An aspartate ends the chain of the Cetobacterium co-chaperone GroES as modelled here, placing an acidic side chain on the very last residue. It lay within a largely acidic site targeted by an antibody Fv.

Target sequence: MNIKPIGKRVLIEKIQQEEKTTSGILLLATNTEKTYSLGKIISLSENSEIIEQFNVNDSIIFKNSSGFQINTDGLEFIMLDLDEILGVIENKKD

Starting Fv: VH: QVQLVQSGAEVKKPGASVKVSCKASGYIIFFYRQNWVRQAPGQGLEWMGLIRPSNGDANYAQKLQGRVTMTTDTSTSTAYMELRSLRSDDTAVYYCARNQRGKPFNYWGQGTLVTVSS VL: DIQMTQSPSSLSASVGDRVTITCKASQNVDTRLGWYQQKPGKAPKRLIYSVKYLSSGVPSRFSGSGSGTEFTLTISNLQPEDFATYYCQQAYSREVTFGQGTKLEIK

The predicted pose of the binder on its target:
Amino acid sequence: MNIKPIGKRVLIEKIQQEEKTTSGILLLATNTEKTYSLGKIISLSENSEIIEQFNVNDSIIFKNSSGFQINTDGLEFIMLDLDEILGVIENKKD
Amino acid sequence: QVQLVQSGAEVKKPGASVKVSCKASGYIIFFYRQNWVRQAPGQGLEWMGLIRPSNGDANYAQKLQGRVTMTTDTSTSTAYMELRSLRSDDTAVYYCARNQRGKPFNYWGQGTLVTVSS
Amino acid sequence: DIQMTQSPSSLSASVGDRVTITCKASQNVDTRLGWYQQKPGKAPKRLIYSVKYLSSGVPSRFSGSGSGTEFTLTISNLQPEDFATYYCQQAYSREVTFGQGTKLEIK
Repeated sequence: MNIKPIGKRVLIEKIQQEEKTTSGILLLATNTEKTYSLGKIISLSENSEIIEQFNVNDSIIFKNSSGFQINTDGLEFIMLDLDEILGVIENKKD
Repeated sequence: QVQLVQSGAEVKKPGASVKVSCKASGYIIFFYRQNWVRQAPGQGLEWMGLIRPSNGDANYAQKLQGRVTMTTDTSTSTAYMELRSLRSDDTAVYYCARNQRGKPFNYWGQGTLVTVSS
Repeated sequence: DIQMTQSPSSLSASVGDRVTITCKASQNVDTRLGWYQQKPGKAPKRLIYSVKYLSSGVPSRFSGSGSGTEFTLTISNLQPEDFATYYCQQAYSREVTFGQGTKLEIK
């Protein structure tokens, strides 16, 4: 299945990354209350603001419970508006 | 609204060090790569390296490895580039610039002229 | 390092002309390619990102195309303000590299 976002939107998969003591934001996520979630971009709209800021396969941080959840074929996707994305997170190996 | 403002011009002697600052406004620097690019008089653009404020990791151009240090202070939204053991061929305009991974630099500072003369 | 080679290195043209600047990468850079305009004494200004997308405020007479290893910047209906130096840049690898520049001069 291929979902292509329209407007100022991205499609992501929510990710459950390993918690690492030295991985910055992930270390903070093991504290008492999480205020954010992590996702991997699987599709982008062709909106210029989206294309300017993001790549497919980027890891992003967004507010908990944001966006519209889409469950299909046993996979969980979330459609996010640009305003719901807090930032892009890069892996050290990049 | 996004703006990068650099420190002023500097004159240095060979062997000295220079540290150029780049103050960002209109965005949260934590989420963006901070790049440094220099341009010698009459020459093209030379990428010097970048730093990722989110994890403090830096990548430097191989030519400059060992002579350059890039840092950020997220509390003041300021990026720094320090170049050591200056030589006359380090005379250039130094720019800071912002990007996301895989994208060209969308905002540039005004440039800082560093002159190295004996 | 990925080397970026621009051609031509300089170019003379008249107002109203259409010009094409080519940029070749030594390796596949996918679509992670941009174009900059620089006027003397000024910082570079990004014109195009991701091969073909115009930055805000850039006139539609500018266009970009290409993929992989070969890219072009086309300027139609040249205006007096378009006489400048143009650089391509790849953002695929860890070491960002620029083309050597193309100086566009009035004939």

All structures and binding effects below were computed, and experiments would be needed to confirm them. H: and L: mark the antibody's heavy and light chains, each numbered sequentially, and unprefixed residues belong to the target. Each step began from the reference, the best design up to that point.

Step 1 was H:N55E/L:R94M. H:N55 in CDR-H2 had grazed E90 and K92, while L:R94 in CDR-L3 had hydrogen-bonded to the D94 backbone. The variant underperformed in silico and was dropped. No reliable pose emerged, though a glutamate near E90 may have been repelled.

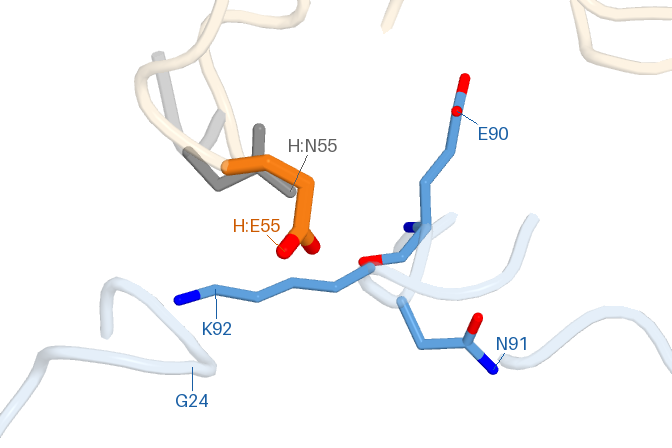
H:N55E is shown near E90 and K92, with the old side chain gray, the new one orange and target residues blue. Here and below, any dashes link polar atoms that lie close in one sampled model; the text follows the consensus of the predictions, so the two can differ.

Step 2, H:F31W/L:Y49D, replaced a CDR-H1 phenylalanine resting on I61 and G87, and a framework tyrosine that covered I51 and E52 and hydrogen-bonded to the S48 backbone. The result was expected to be a weaker binder. Its placement was uncertain, but aspartate probably suited neither greasy I51 nor acidic E52.

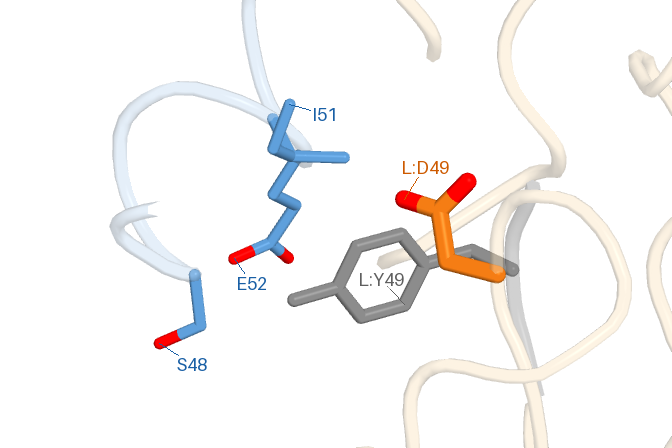
L:Y49D is overlaid on the reference pose beside S48, I51 and E52.

Step 3 brought H:R101H/H:K103N to CDR-H3. H:R101 had formed a salt bridge with D94 and a backbone hydrogen bond to N55. H:K103 had lain against E52 and hydrogen-bonded to N55 and the backbones of I51 and F54. This pair underperformed in silico. Its contacts could not be assigned, but losing positive charge at an acidic site plausibly hurt.

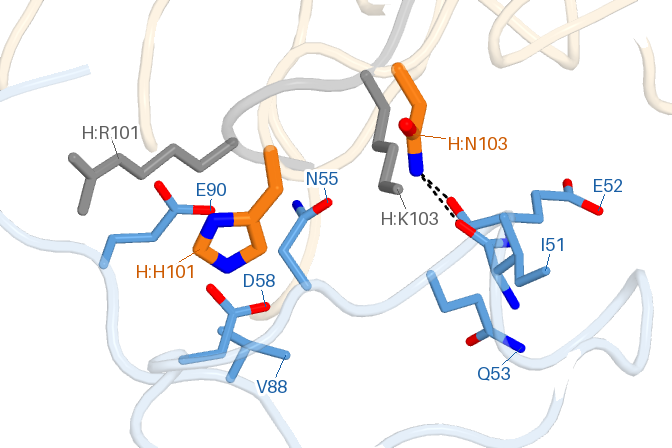
H:R101H/H:K103N is shown with I51, E52, N55 and E90.

In step 4, H:R101H/L:R94N removed both arginines that reached D94. A weaker binder was expected. The model gave no dependable pose, so poorer anchoring of the target's tail was only a possibility.

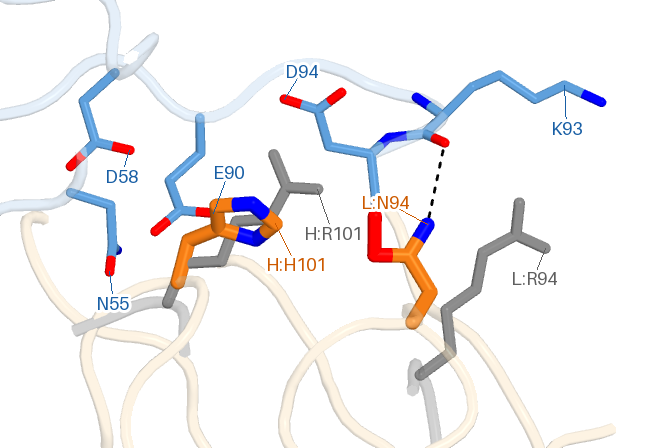
H:R101H/L:R94N appears with N55, E90, K93 and D94.

Step 5, H:R52N/H:D57S, exchanged a CDR-H2 arginine salt-bridged to E90 and an aspartate that brushed K92. In silico, it underperformed the reference. The geometry was unresolved, although short, neutral asparagine was unlikely to replace the ion pair.

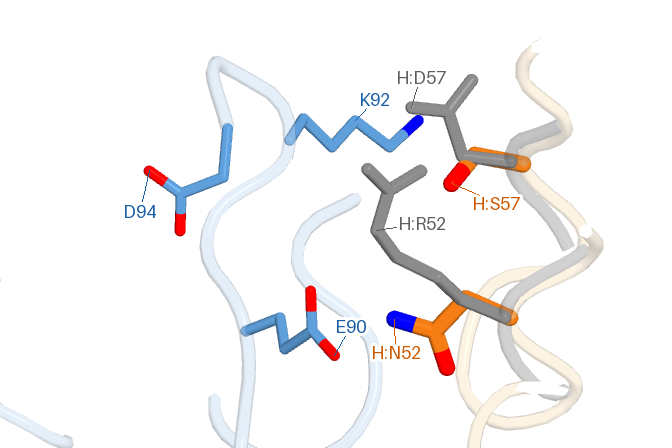
H:R52N/H:D57S is overlaid on the reference pose near E90, K92 and D94.

Step 6 used H:R101H/H:K103R, altering the arginine paired with D94 and the lysine held by I51, F54 and N55. It was expected to bind more weakly, leaving the starting Fv as the reference. Without a trustworthy pose, either the histidine or the bulkier arginine head could have been responsible.

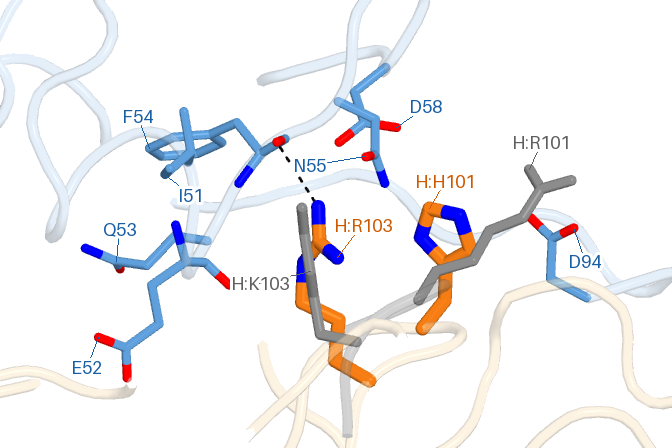
H:R101H/H:K103R is drawn with I51, F54, N55 and D94.

Step 7, H:R101Y/L:Y49L, replaced the same D94-paired arginine and the tyrosine over S48, I51 and E52. It outperformed the reference in silico and took its place. In a shifted pose, H:Y101 kept the backbone bond to N55, lay across V88 and E90, and hydrogen-bonded to the N91 backbone. L:L49 still covered I51 and E52. L:R32 gained contact with N55 and a salt bridge to D58, and L:Y53 met E46, while H:F31 and H:R33 lost their packing. Tyrosine's ring and hydroxyl probably suited this partly nonpolar patch, though neither substitution was tested alone.

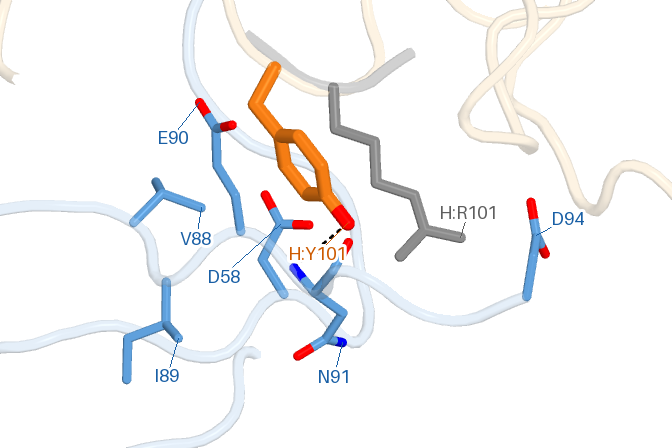
H:R101Y is shown among V88, E90, N91 and D94.

Step 8 was H:R33Y/L:R32H. H:R33 in CDR-H1 had only skimmed E90, whereas L:R32 in CDR-L1 had engaged N55 and D58. The variant underperformed in silico. H:Y33 hydrogen-bonded to E90 and L:H32 stayed against N55, but that may not have offset the lost positive charges and D58 salt bridge.

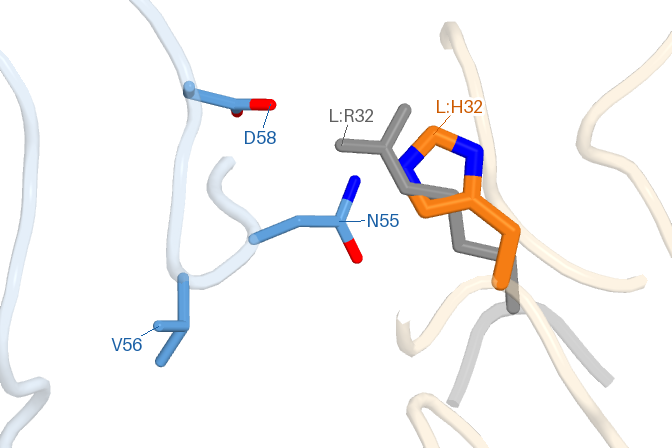
L:R32H appears beside N55, V56 and D58.

Step 9, L:D30S/L:L49A, changed a CDR-L1 aspartate at the fringe of V56 and N57, and the leucine covering I51 and E52. This was expected to be a far weaker binder. No pose was convincing, but alanine was probably too small to shield I51.

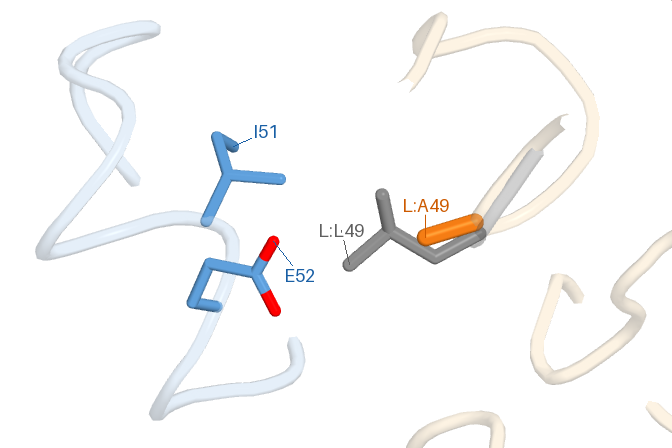
L:L49A is overlaid on the reference pose with I51 and E52.

Step 10 put L:R94L/L:V96Y into CDR-L3, where the arginine now only grazed K93 and D94 and the valine had no lasting contact. It outperformed in silico and became the reference. L:L94 nestled against K93 and D94, with a main-chain hydrogen bond to the K93 backbone, and L:Y96 brushed D94. H:R33 gained a salt bridge to E90 and a bond to the D94 backbone, while H:Y101 also hydrogen-bonded to D94. Together, the substitutions seemed to seat the tail more snugly.

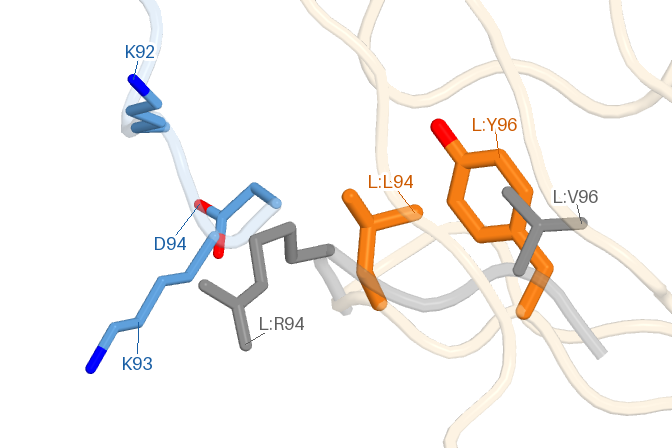
L:R94L/L:V96Y is shown along K92, K93 and D94.

Step 11, H:R33Y/H:Y101P, replaced the arginine linking E90 and D94 and the tyrosine spanning V88, E90, N91 and D94. It underperformed by a wide margin in silico. H:Y33 scarcely reached E90, H:P101 retained only the backbone bond to N55, and L:L94 lost part of its hold. The network around the tail had apparently unravelled.

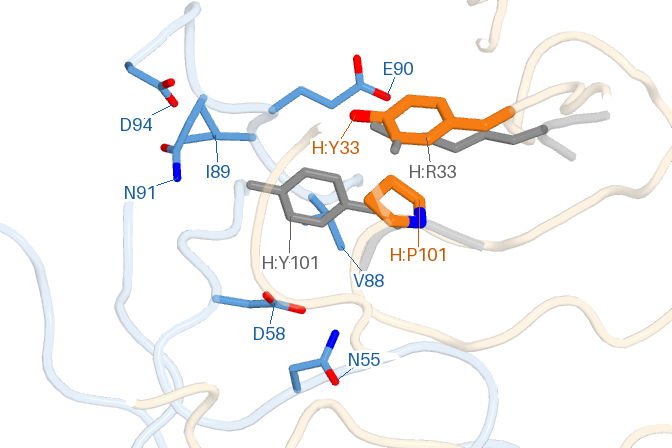
H:R33Y/H:Y101P is drawn with N55, V88, E90 and D94.

In step 12, L:R32Y/L:Y53F changed the arginine at N55 and D58 and the CDR-L2 tyrosine on E46 and I51. The prediction was a weaker binder. Both positions kept their packing, but the D58 salt bridge became a hydrogen bond. That may have mattered, although reshuffled bonds around D94 and a new one from L:S50 to N55 blurred the explanation.

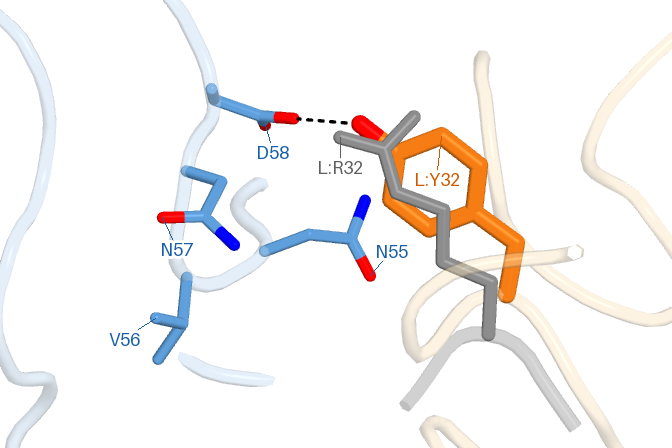
L:R32Y appears with N55, N57 and D58.

Step 13 was H:G102R/L:R32H. The CDR-H3 glycine had hardly met N55, while the arginine had leaned on N55 and paired with D58. Expected to be a stronger binder, this variant was carried forward. H:R102 formed a salt bridge with D94, and L:H32 both touched and hydrogen-bonded to N55. These gains apparently outweighed losing the D58 bridge and the bonds from H:Y101 to D94 and L:D30 to N57. Since L:R32H had also featured in step 8, its companion substitution likely mattered.

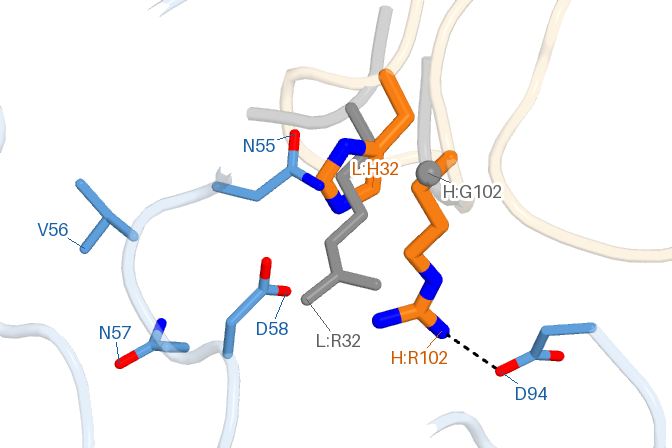
H:G102R/L:R32H is shown with N55, D58 and D94.

Step 14, H:F31D/H:Q100N, replaced a phenylalanine by then without persistent contact and a CDR-H3 glutamine lightly touching E52 and Q53. The pair outperformed the reference in silico and was kept. H:N100 hydrogen-bonded to the E52 backbone, and H:Y101 met D58 and regained its bond to D94. The shorter amide may have fitted better, although H:D31, despite making no stable contact, could have contributed.

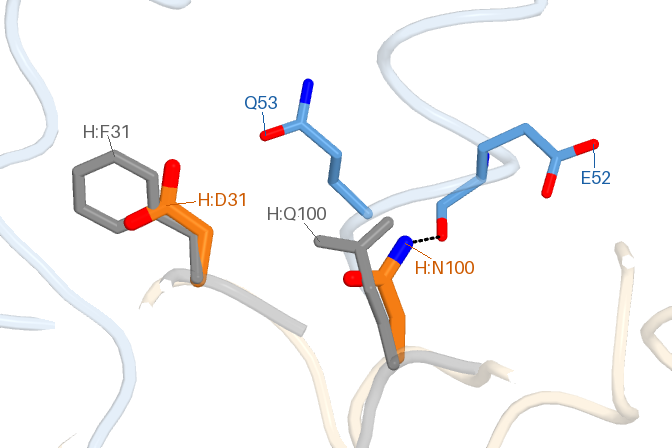
H:F31D/H:Q100N is drawn with E52 and Q53.

Step 15 made L:S50N/L:Y53F in CDR-L2, where the serine had brushed N55 and the tyrosine had rested on E46 and I51. It roughly matched the reference in silico and was not adopted. L:N50 only grazed I51 and N55, and L:F53 preserved the packing, suggesting that the hydroxyl was dispensable.

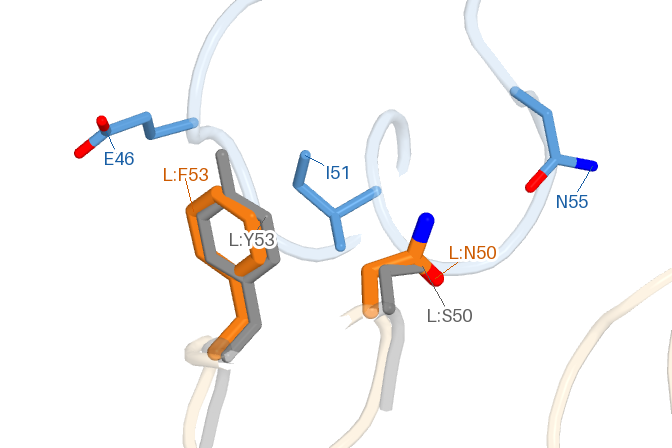
L:S50N/L:Y53F appears beside E46, I51 and N55.

Step 16, H:R102I/L:Y92F, exchanged the arginine paired with D94 and a CDR-L3 tyrosine that just reached the same residue. A much weaker binder was expected. The pose moved, H:I102 merely skimmed N55 and D58, and L:F92 made no lasting contact. H:R33 lost the D94 backbone, and H:Y101 lost its N55 bond and D58 packing. Removing the charge opposite D94 was a likely cause, though not an isolated one.

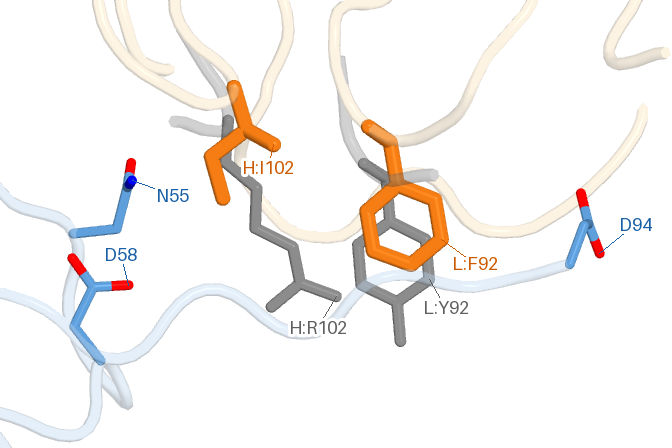
H:R102I/L:Y92F is shown with N55, D58 and D94.

The best design came from step 14 and carried H:F31D/H:Q100N/H:R101Y/H:G102R with L:R32H/L:Y49L/L:R94L/L:V96Y. It far outperformed the starting Fv in silico, with a confidently modelled interface.

Final Fv: VH: QVQLVQSGAEVKKPGASVKVSCKASGYIIFDYRQNWVRQAPGQGLEWMGLIRPSNGDANYAQKLQGRVTMTTDTSTSTAYMELRSLRSDDTAVYYCARNNYRKPFNYWGQGTLVTVSS VL: DIQMTQSPSSLSASVGDRVTITCKASQNVDTHLGWYQQKPGKAPKRLILSVKYLSSGVPSRFSGSGSGTEFTLTISNLQPEDFATYYCQQAYSLEYTFGQGTKLEIK

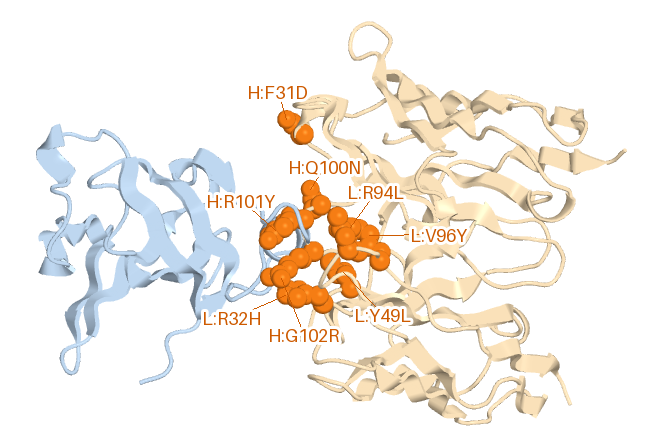
The whole final complex shows the target in pale blue and the binder in pale orange, with substituted side chains as orange spheres.

The predictions favored a binder that surrounded the target's tail: arginines at H:33 and H:102 for E90 and D94, aspartate at H:57 for K92, and leucine at L:94 with tyrosine at L:96 along K93 and D94. Tyrosine at H:101 linked this region to V88 and N55. Around I51, they favored substantial nonpolar side chains, with leucine at L:49 and an aromatic ring at L:53. Nearby, L:R46 paired with E52, while H:N100, H:K103 and L:H32 supplied hydrogen bonds to the target backbone or N55.

Because substitutions came in pairs, individual blame remained tentative. Still, the predictions disfavored variants with aspartate or alanine at L:49, histidine or proline at H:101, tyrosine at H:33, isoleucine at H:102, or either replacement tried for H:K103.